Designing a nanobody against a TfoX N-terminal domain protein

The surface this nanobody covers is mostly helical. The target, a TfoX N-terminal domain-containing protein from Alphaproteobacteria, presents a helix near the end of its sequence on which glutamates and serines sit among hydrophobic side chains. Beside it lie the end of an early helix and the loop that follows, both rich in charged residues.

Target sequence: MAIDEELSARVRDRLEGLEGLGEKKMFGGLCFLVNGHMVVAVSRRKSGEGSYLFRIGKENADAAKKLGRSEPMVHGGRKMSGFYYVDADDVSDAHFEEWISVAVENAFSLPPKA

Starting nanobody: QLQLVESGGGLVQAGGSLRLSCTASGSTEFMGWFRQGPGKEREFVAYINEDGSRTYYADSVKGRFTISRDNAKNTLYLQMNSLKSEDTAVYYCAAYYWSSGRLRRVWGKGTRVTVSS

The two are predicted to dock like this:
């Protein structure tokens, strides 16, 4: 599995300057974290599409429904609450910004990881 | 660059109330309050999204503090009730906004709250 360097670089540029921003290889791609909490993972699916996996928190499922064009993450046949896949090649800038905003709100609402 | 100015800090008796304000020099997305007590790390207090439909609170303040915003005045508020000595801290306003496709965060300089017994 290779990280998609171009797509990851674009996301890094969008998040540049956030205090507490970190990166880690996770979920088959490059994960961006704020204060140690996942915000978005960037990868490419087996079918070739770019993919964002956003962590917005289980209390924010209604935000995902309003935004649409997303799939809940399923792992081992179970839905992972608060995690949503979005097609990176098809999401508008406005929707990307709203997904990021909710994900960052969630990350900052959690205690920082030491 | 967006600027934030906090106000409303001061000395207050335990059990009392205080209202903090934070005025932004322009429009923001989501905003929040953080605090740093003596010898402690800065900690999350509360967040509010752009239109106020979502609010988040640290467990330590839930039920006692209320975050709100007035977008016509670009102002964020924190109503603090039932204050405890543990609430003594410098309170910082934070604001997030999109600029040229990048998410930016700015901090205010802080306002001090001292809760006396």

All structures here are predictions, and effects on binding are computed from their interfaces rather than measured. Residues are numbered sequentially along each chain, without an antibody numbering scheme.

At the start, the nanobody's first two binding loops, CDR1 and CDR2, face the late helix, while CDR3 reaches from that helix across to the early one. Each round makes replacements in the nanobody and is compared with the baseline, the best design up to that point.

Round 1 changes Leu103 to Ile and Arg104 to Gly in CDR3, and is predicted to impair binding severely. In the baseline, Leu103 makes a main-chain hydrogen bond with target Arg14 and rests against target Leu18 and Val104, whereas Arg104 only grazes target Glu16. The variant cannot be placed reliably on the target. Branching close to the backbone, next to a flexible glycine, may disturb the loop, but the two effects cannot be separated.

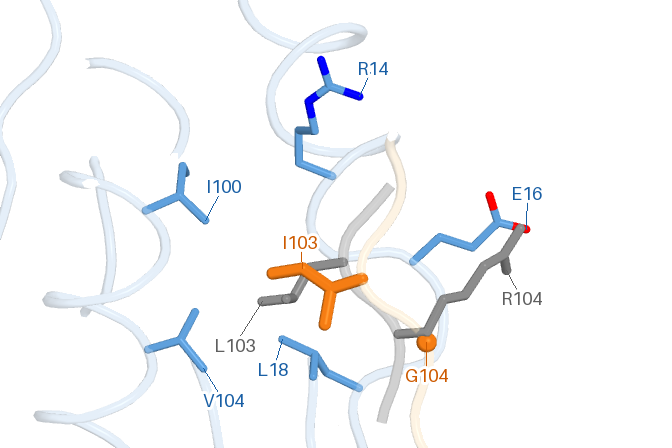
Leu103 to Ile and Arg104 to Gly near target Arg14, Glu16 and Leu18, with old side chains gray, new ones orange and target residues blue. These views use one predicted model apiece and draw its polar contacts as dashes; the text counts only contacts that most of the models share.

Round 2 pairs Phe30 to His with Leu103 to Trp, a combination predicted to be strongly deleterious. Phe30, in CDR1, lies across target Ser101, Val104 and Glu105. With no trustworthy complex for the variant, we can only reason from chemistry: histidine is more polar than the ring it replaces, and tryptophan may be too large for the leucine's place. Either could be responsible.

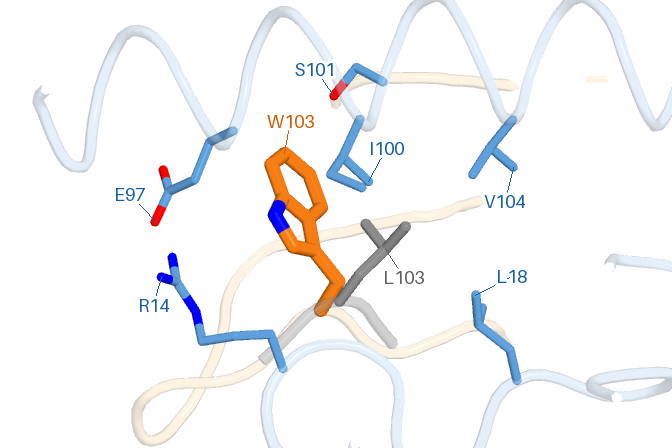
Leu103 to Trp, superimposed on the baseline pose, near target Arg14, Leu18 and Val104.

In round 3, Phe30 to Met is predicted to impair binding. Methionine still reaches target Val104 and Glu105 but loses Ser101. Hydrophobicity alone seems insufficient here, and a flat, rigid ring probably covers this helix face better than a flexible chain.

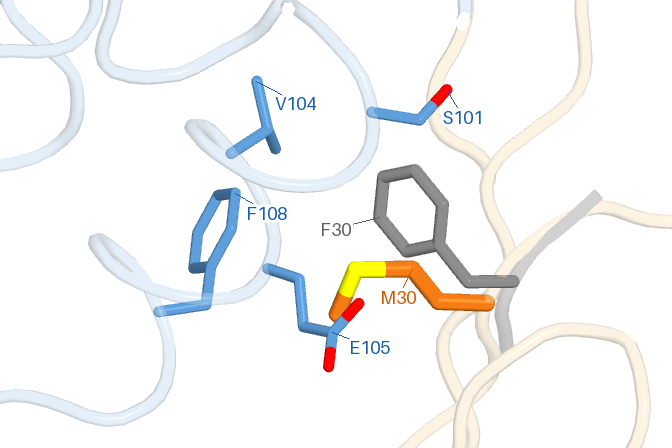
Phe30 to Met against target Ser101, Val104, Glu105 and Phe108.

Arg54 to Ser, the CDR2 replacement of round 4, is predicted to be highly deleterious. The arginine forms a salt bridge with target Glu105, which a short, uncharged serine cannot reproduce. No convincing binding mode emerges, suggesting that this charge pair helps position the nanobody on the acidic helix.

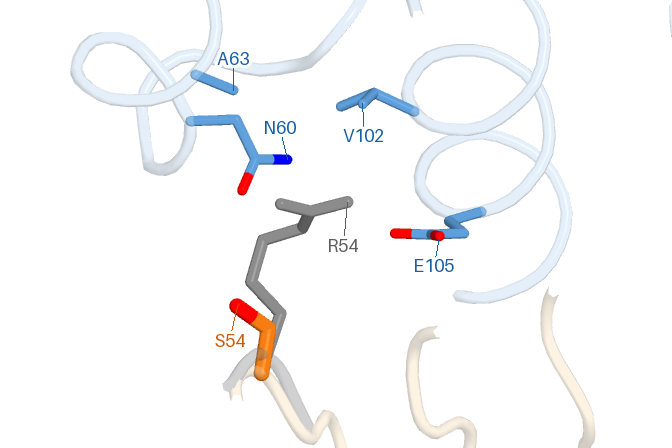
Arg54 to Ser, superimposed on the baseline pose, near target Asn60, Val102 and Glu105.

Round 5 takes Tyr96 to Asp, near the start of CDR3, and is predicted to impair binding greatly. The tyrosine lies against target Leu18 and Phe108, spanning the loop and the late helix. The variant's placement is uncertain, but a carboxylate would presumably both leave a gap and be costly to bury between these hydrophobic residues. The starting design remains the baseline.

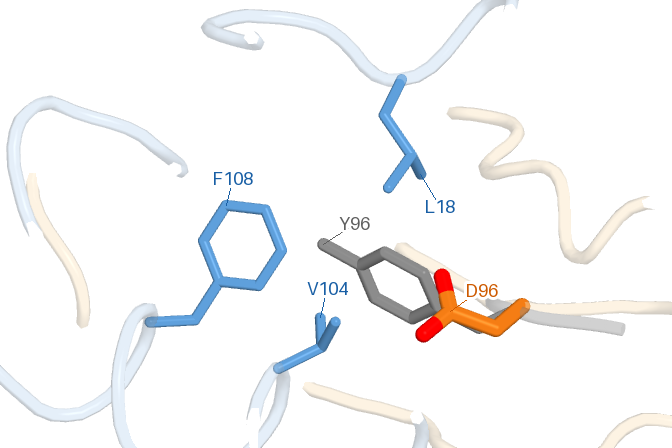
Tyr96 to Asp, superimposed on the baseline pose, beside target Leu18, Val104 and Phe108.

Round 6 takes Tyr47 to Val, at the base of CDR2, and is predicted to improve binding greatly. The tyrosine leans on target Phe108, while valine merely brushes target Glu105, so its own contacts do not explain the gain. Its neighbours offer a clue: nanobody Phe44 now meets target Phe108, and nanobody Arg54 lies against target Val102. Removing the bulky ring may let the surrounding surface settle closer. Val47 is carried forward.

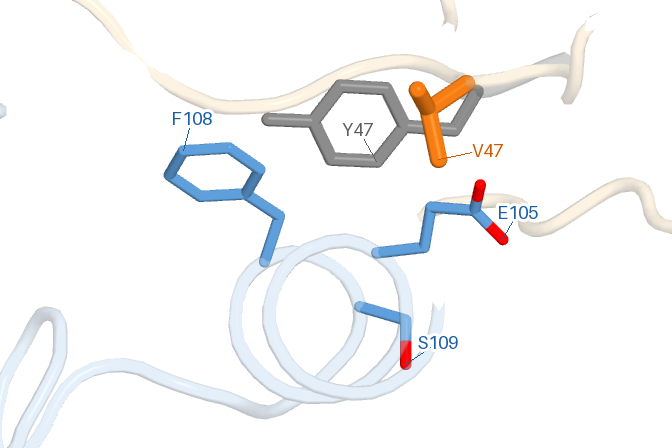
Tyr47 to Val facing target Glu105, Phe108 and Ser109.

In round 7, Trp98 to Lys in CDR3 is predicted to be strongly deleterious. Tryptophan covers target Glu97 and Ile100 and hydrogen-bonds to target Ser101. Lysine keeps only Glu97, with which it forms a salt bridge, and nanobody Arg102 loses some of its hold on target Asp13 and Arg14. Further salt bridges appear, from nanobody Glu29 to target Arg14 and from nanobody Arg54 to target Glu98, but they apparently cannot make up for the indole's packing. Trp98 stays.

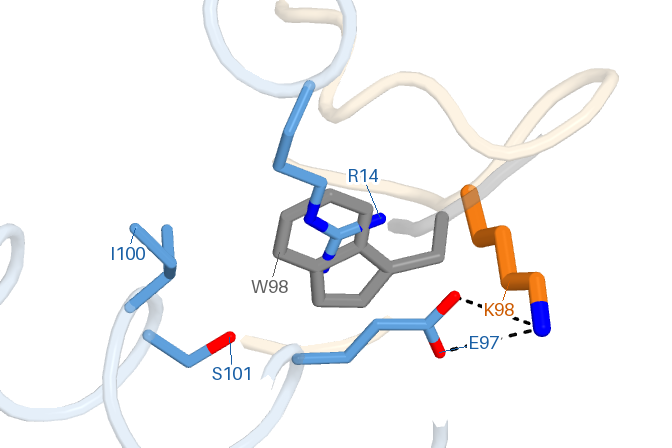
Trp98 to Lys among target Arg14, Glu97, Ile100 and Ser101.

Round 8 combines Val47 to Tyr with Arg105 to Tyr, and is predicted to impair binding sharply. Late in CDR3, Tyr105 rests on target Glu19 where arginine made a salt bridge. Tyr47 regains target Phe108, while nanobody Phe44 loses target Phe108 and Ser109, and nanobody Arg54 loses target Val102. This mirrors round 6 and suggests that Tyr47 props the surfaces apart, though the share due to Tyr105 is unknown. Neither is kept.

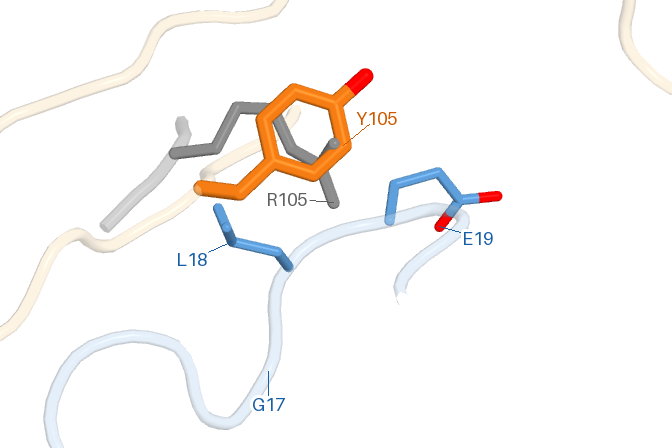
Arg105 to Tyr beside target Gly17, Leu18 and Glu19.

Val47 to Asp and Leu103 to Phe, together in round 9, are predicted to be highly deleterious. There is no dependable complex to inspect. Aspartate would put a negative charge near target Glu105, and phenylalanine might crowd target Leu18 or strain the main-chain bond to target Arg14. Both are plausible causes, and the baseline is unchanged.

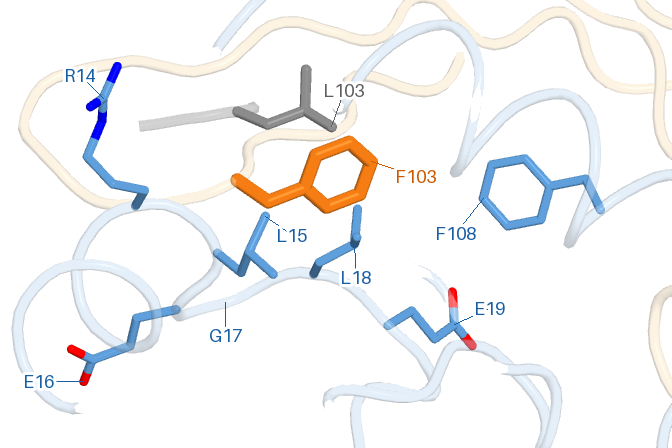
Leu103 to Phe, superimposed on the baseline pose, near target Arg14, Leu18 and Phe108.

Round 10 changes Glu29 to Lys in CDR1 and is predicted to be beneficial. Glutamate hardly reaches target Ser101, whereas lysine lies against it and forms a salt bridge with target Glu98. CDR3 also shifts: Trp98 gains target Arg14, Leu103 exchanges target Leu18 for Leu15, and Gly101 loses its hydrogen bond to target Arg14. The gain could reflect the new charge pair or simply the removal of an acid from beside an acidic helix. Lys29 joins Val47 in the baseline.

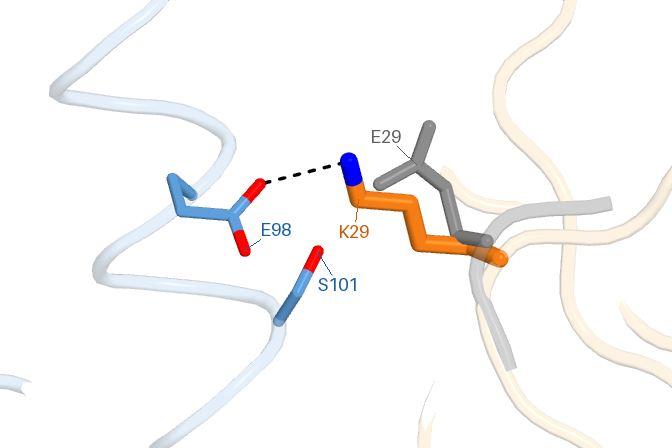
Glu29 to Lys next to target Glu98 and Ser101.

In round 11, Trp98 to Tyr is predicted to impair binding. Tyrosine preserves the hydrogen bond to target Ser101 and adds one to the backbone of target Glu97, but no longer covers target Arg14 or Ile100. Nanobody Gly101 and Arg102 recover contacts with the early helix, yet the baseline still wins. As with lysine, polar gains seem a poor exchange for the broad indole surface.

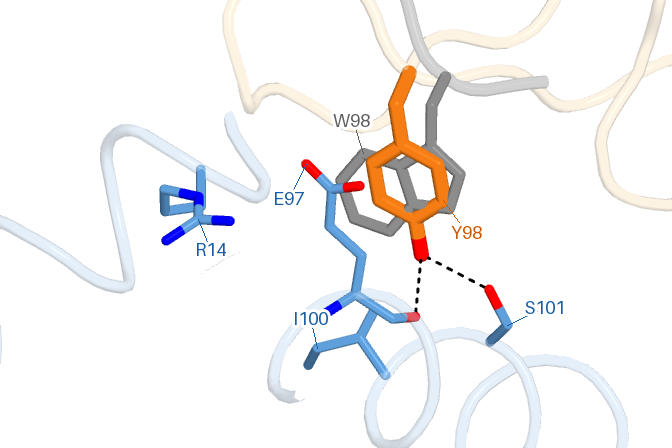
Trp98 to Tyr among target Arg14, Glu97, Ile100 and Ser101.

Round 12 brings Val47 to Asn and Tyr56 to Gln, which together are predicted to be roughly neutral. Tyr56, at the far end of CDR2, hydrogen-bonds to target Asn60 and Glu105 and lies along target Glu105, Asn106 and Ser109. Glutamine retains only Ser109, now with a hydrogen bond. Meanwhile Asn47 bonds to the backbone of target Glu105, nanobody Arg54 picks up target Asn60, and nanobody Arg105 reaches target Phe108. Losses and gains may cancel, and the baseline keeps Val47 and Tyr56.

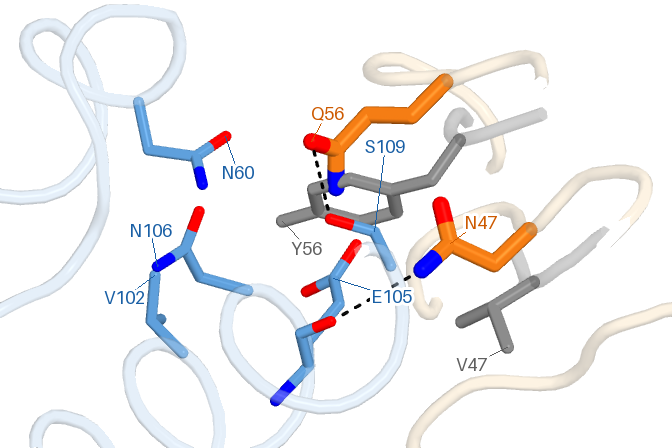
Tyr56 to Gln and Val47 to Asn near target Asn60, Glu105, Asn106 and Ser109.

Asn49 to Gln in CDR2, tried in round 13, is predicted to impair binding severely. Asparagine sits just within reach of target Glu105, and the longer glutamine presses against it. Nanobody Tyr56 then loses its hydrogen bond to that glutamate, and nanobody Phe30 loses target Ser101. The extra methylene probably intrudes on an arrangement that already fits, and Asn49 is retained.

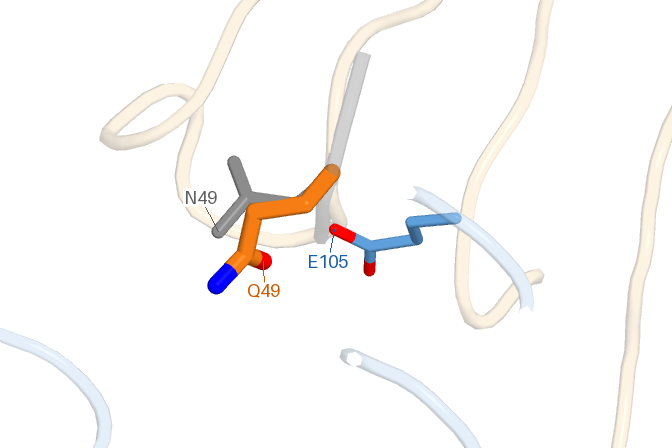
Asn49 to Gln beside target Glu105.

Round 14 changes Lys29 to Gly and Arg105 to Gly, and is predicted to improve binding. Their respective salt bridges to target Glu98 and Glu19 vanish, leaving Gly29 without a persistent contact and Gly105 only skimming target Leu18. However, Arg42 of the nanobody framework takes over the bridge to target Glu19, and nanobody Gly101 regains its backbone hydrogen bond to target Arg14, although nanobody Tyr56 and Leu103 lose some packing. Extra room or backbone freedom may permit this rearrangement, but neither replacement can be credited alone. Both enter the baseline.

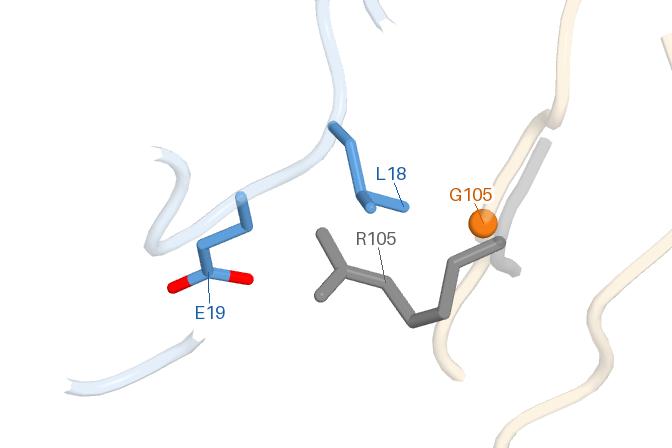
Arg105 to Gly beside target Leu18 and Glu19.

In round 15, Arg54 to Asn with Tyr56 to Arg is predicted to be deleterious. By now Arg54 bridges target Glu98 and Glu105 and rests on target Val102, while asparagine offers only a hydrogen bond to target Asn60. Arg56 bonds to target Asn106 and Ser109 instead of the tyrosine's partners, Asn60 and Glu105. Neither position now holds target Glu105, a likely reason why moving the positive charge along the chain does not compensate. The pair is dropped.

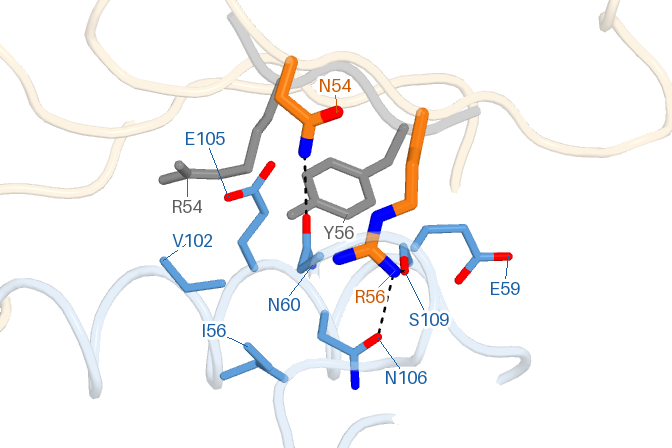
Tyr56 to Arg and Arg54 to Asn near target Asn60, Val102, Glu105, Asn106 and Ser109.

Round 16 changes Gly105 to Phe and is predicted to impair binding. The ring adds packing against target Leu18 and Glu19, and nanobody Trp98 gains a hydrogen bond to the backbone of target Glu97. These contacts do not account for the decline; perhaps the loop benefits from glycine's flexibility. Gly105 stays.

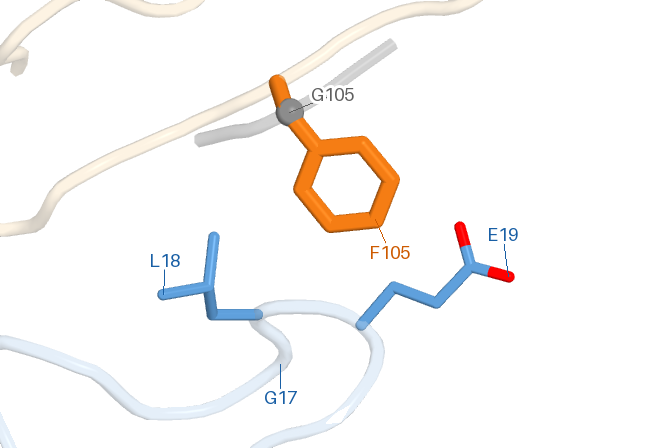
Gly105 to Phe beside target Gly17, Leu18 and Glu19.

The best design overall is that of round 14, which differs from the start by Glu29 to Gly, Tyr47 to Val and Arg105 to Gly. Together these are predicted to improve binding greatly, and the interface is modelled with confidence.

Final nanobody: QLQLVESGGGLVQAGGSLRLSCTASGSTGFMGWFRQGPGKEREFVAVINEDGSRTYYADSVKGRFTISRDNAKNTLYLQMNSLKSEDTAVYYCAAYYWSSGRLRGVWGKGTRVTVSS

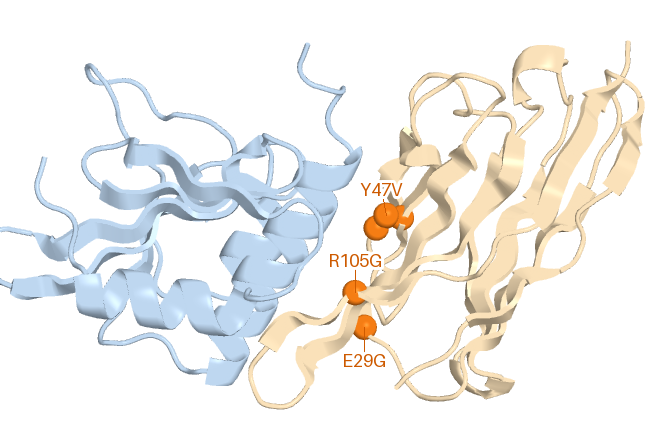
The whole final complex, with the target pale blue, the nanobody pale orange and the replacements at positions 29, 47 and 105 as orange spheres.

For this target, the predictions favor aromatic cover over the hydrophobic parts of the site. Nanobody Phe30 lies over target Val104 and Phe108, Tyr96 spans target Leu18 and Phe108, and Trp98 covers target Arg14, Glu97 and Ile100, with framework Phe34 and Phe44 also closing around target Phe108. Around this core they favor partners for the target's acids: Arg54 and Tyr56 for target Glu105, Arg102 for target Asp13 and Glu16, and Arg42 for target Glu19. Nanobody Leu103, with its main-chain bond to target Arg14, looks worth keeping, although it is never replaced on its own.

Elsewhere on the nanobody, the predictions favor restraint: a compact, uncharged residue at 47, asparagine rather than glutamine at 49, and glycines at 29 and 105 as a pair. They disfavor acids facing the acidic helix or the hydrophobic core, bulky rings at 47 or 105, and trading the tryptophan's packing for polar bonds. An added contact is expected to help only if the rest of the interface can accommodate it.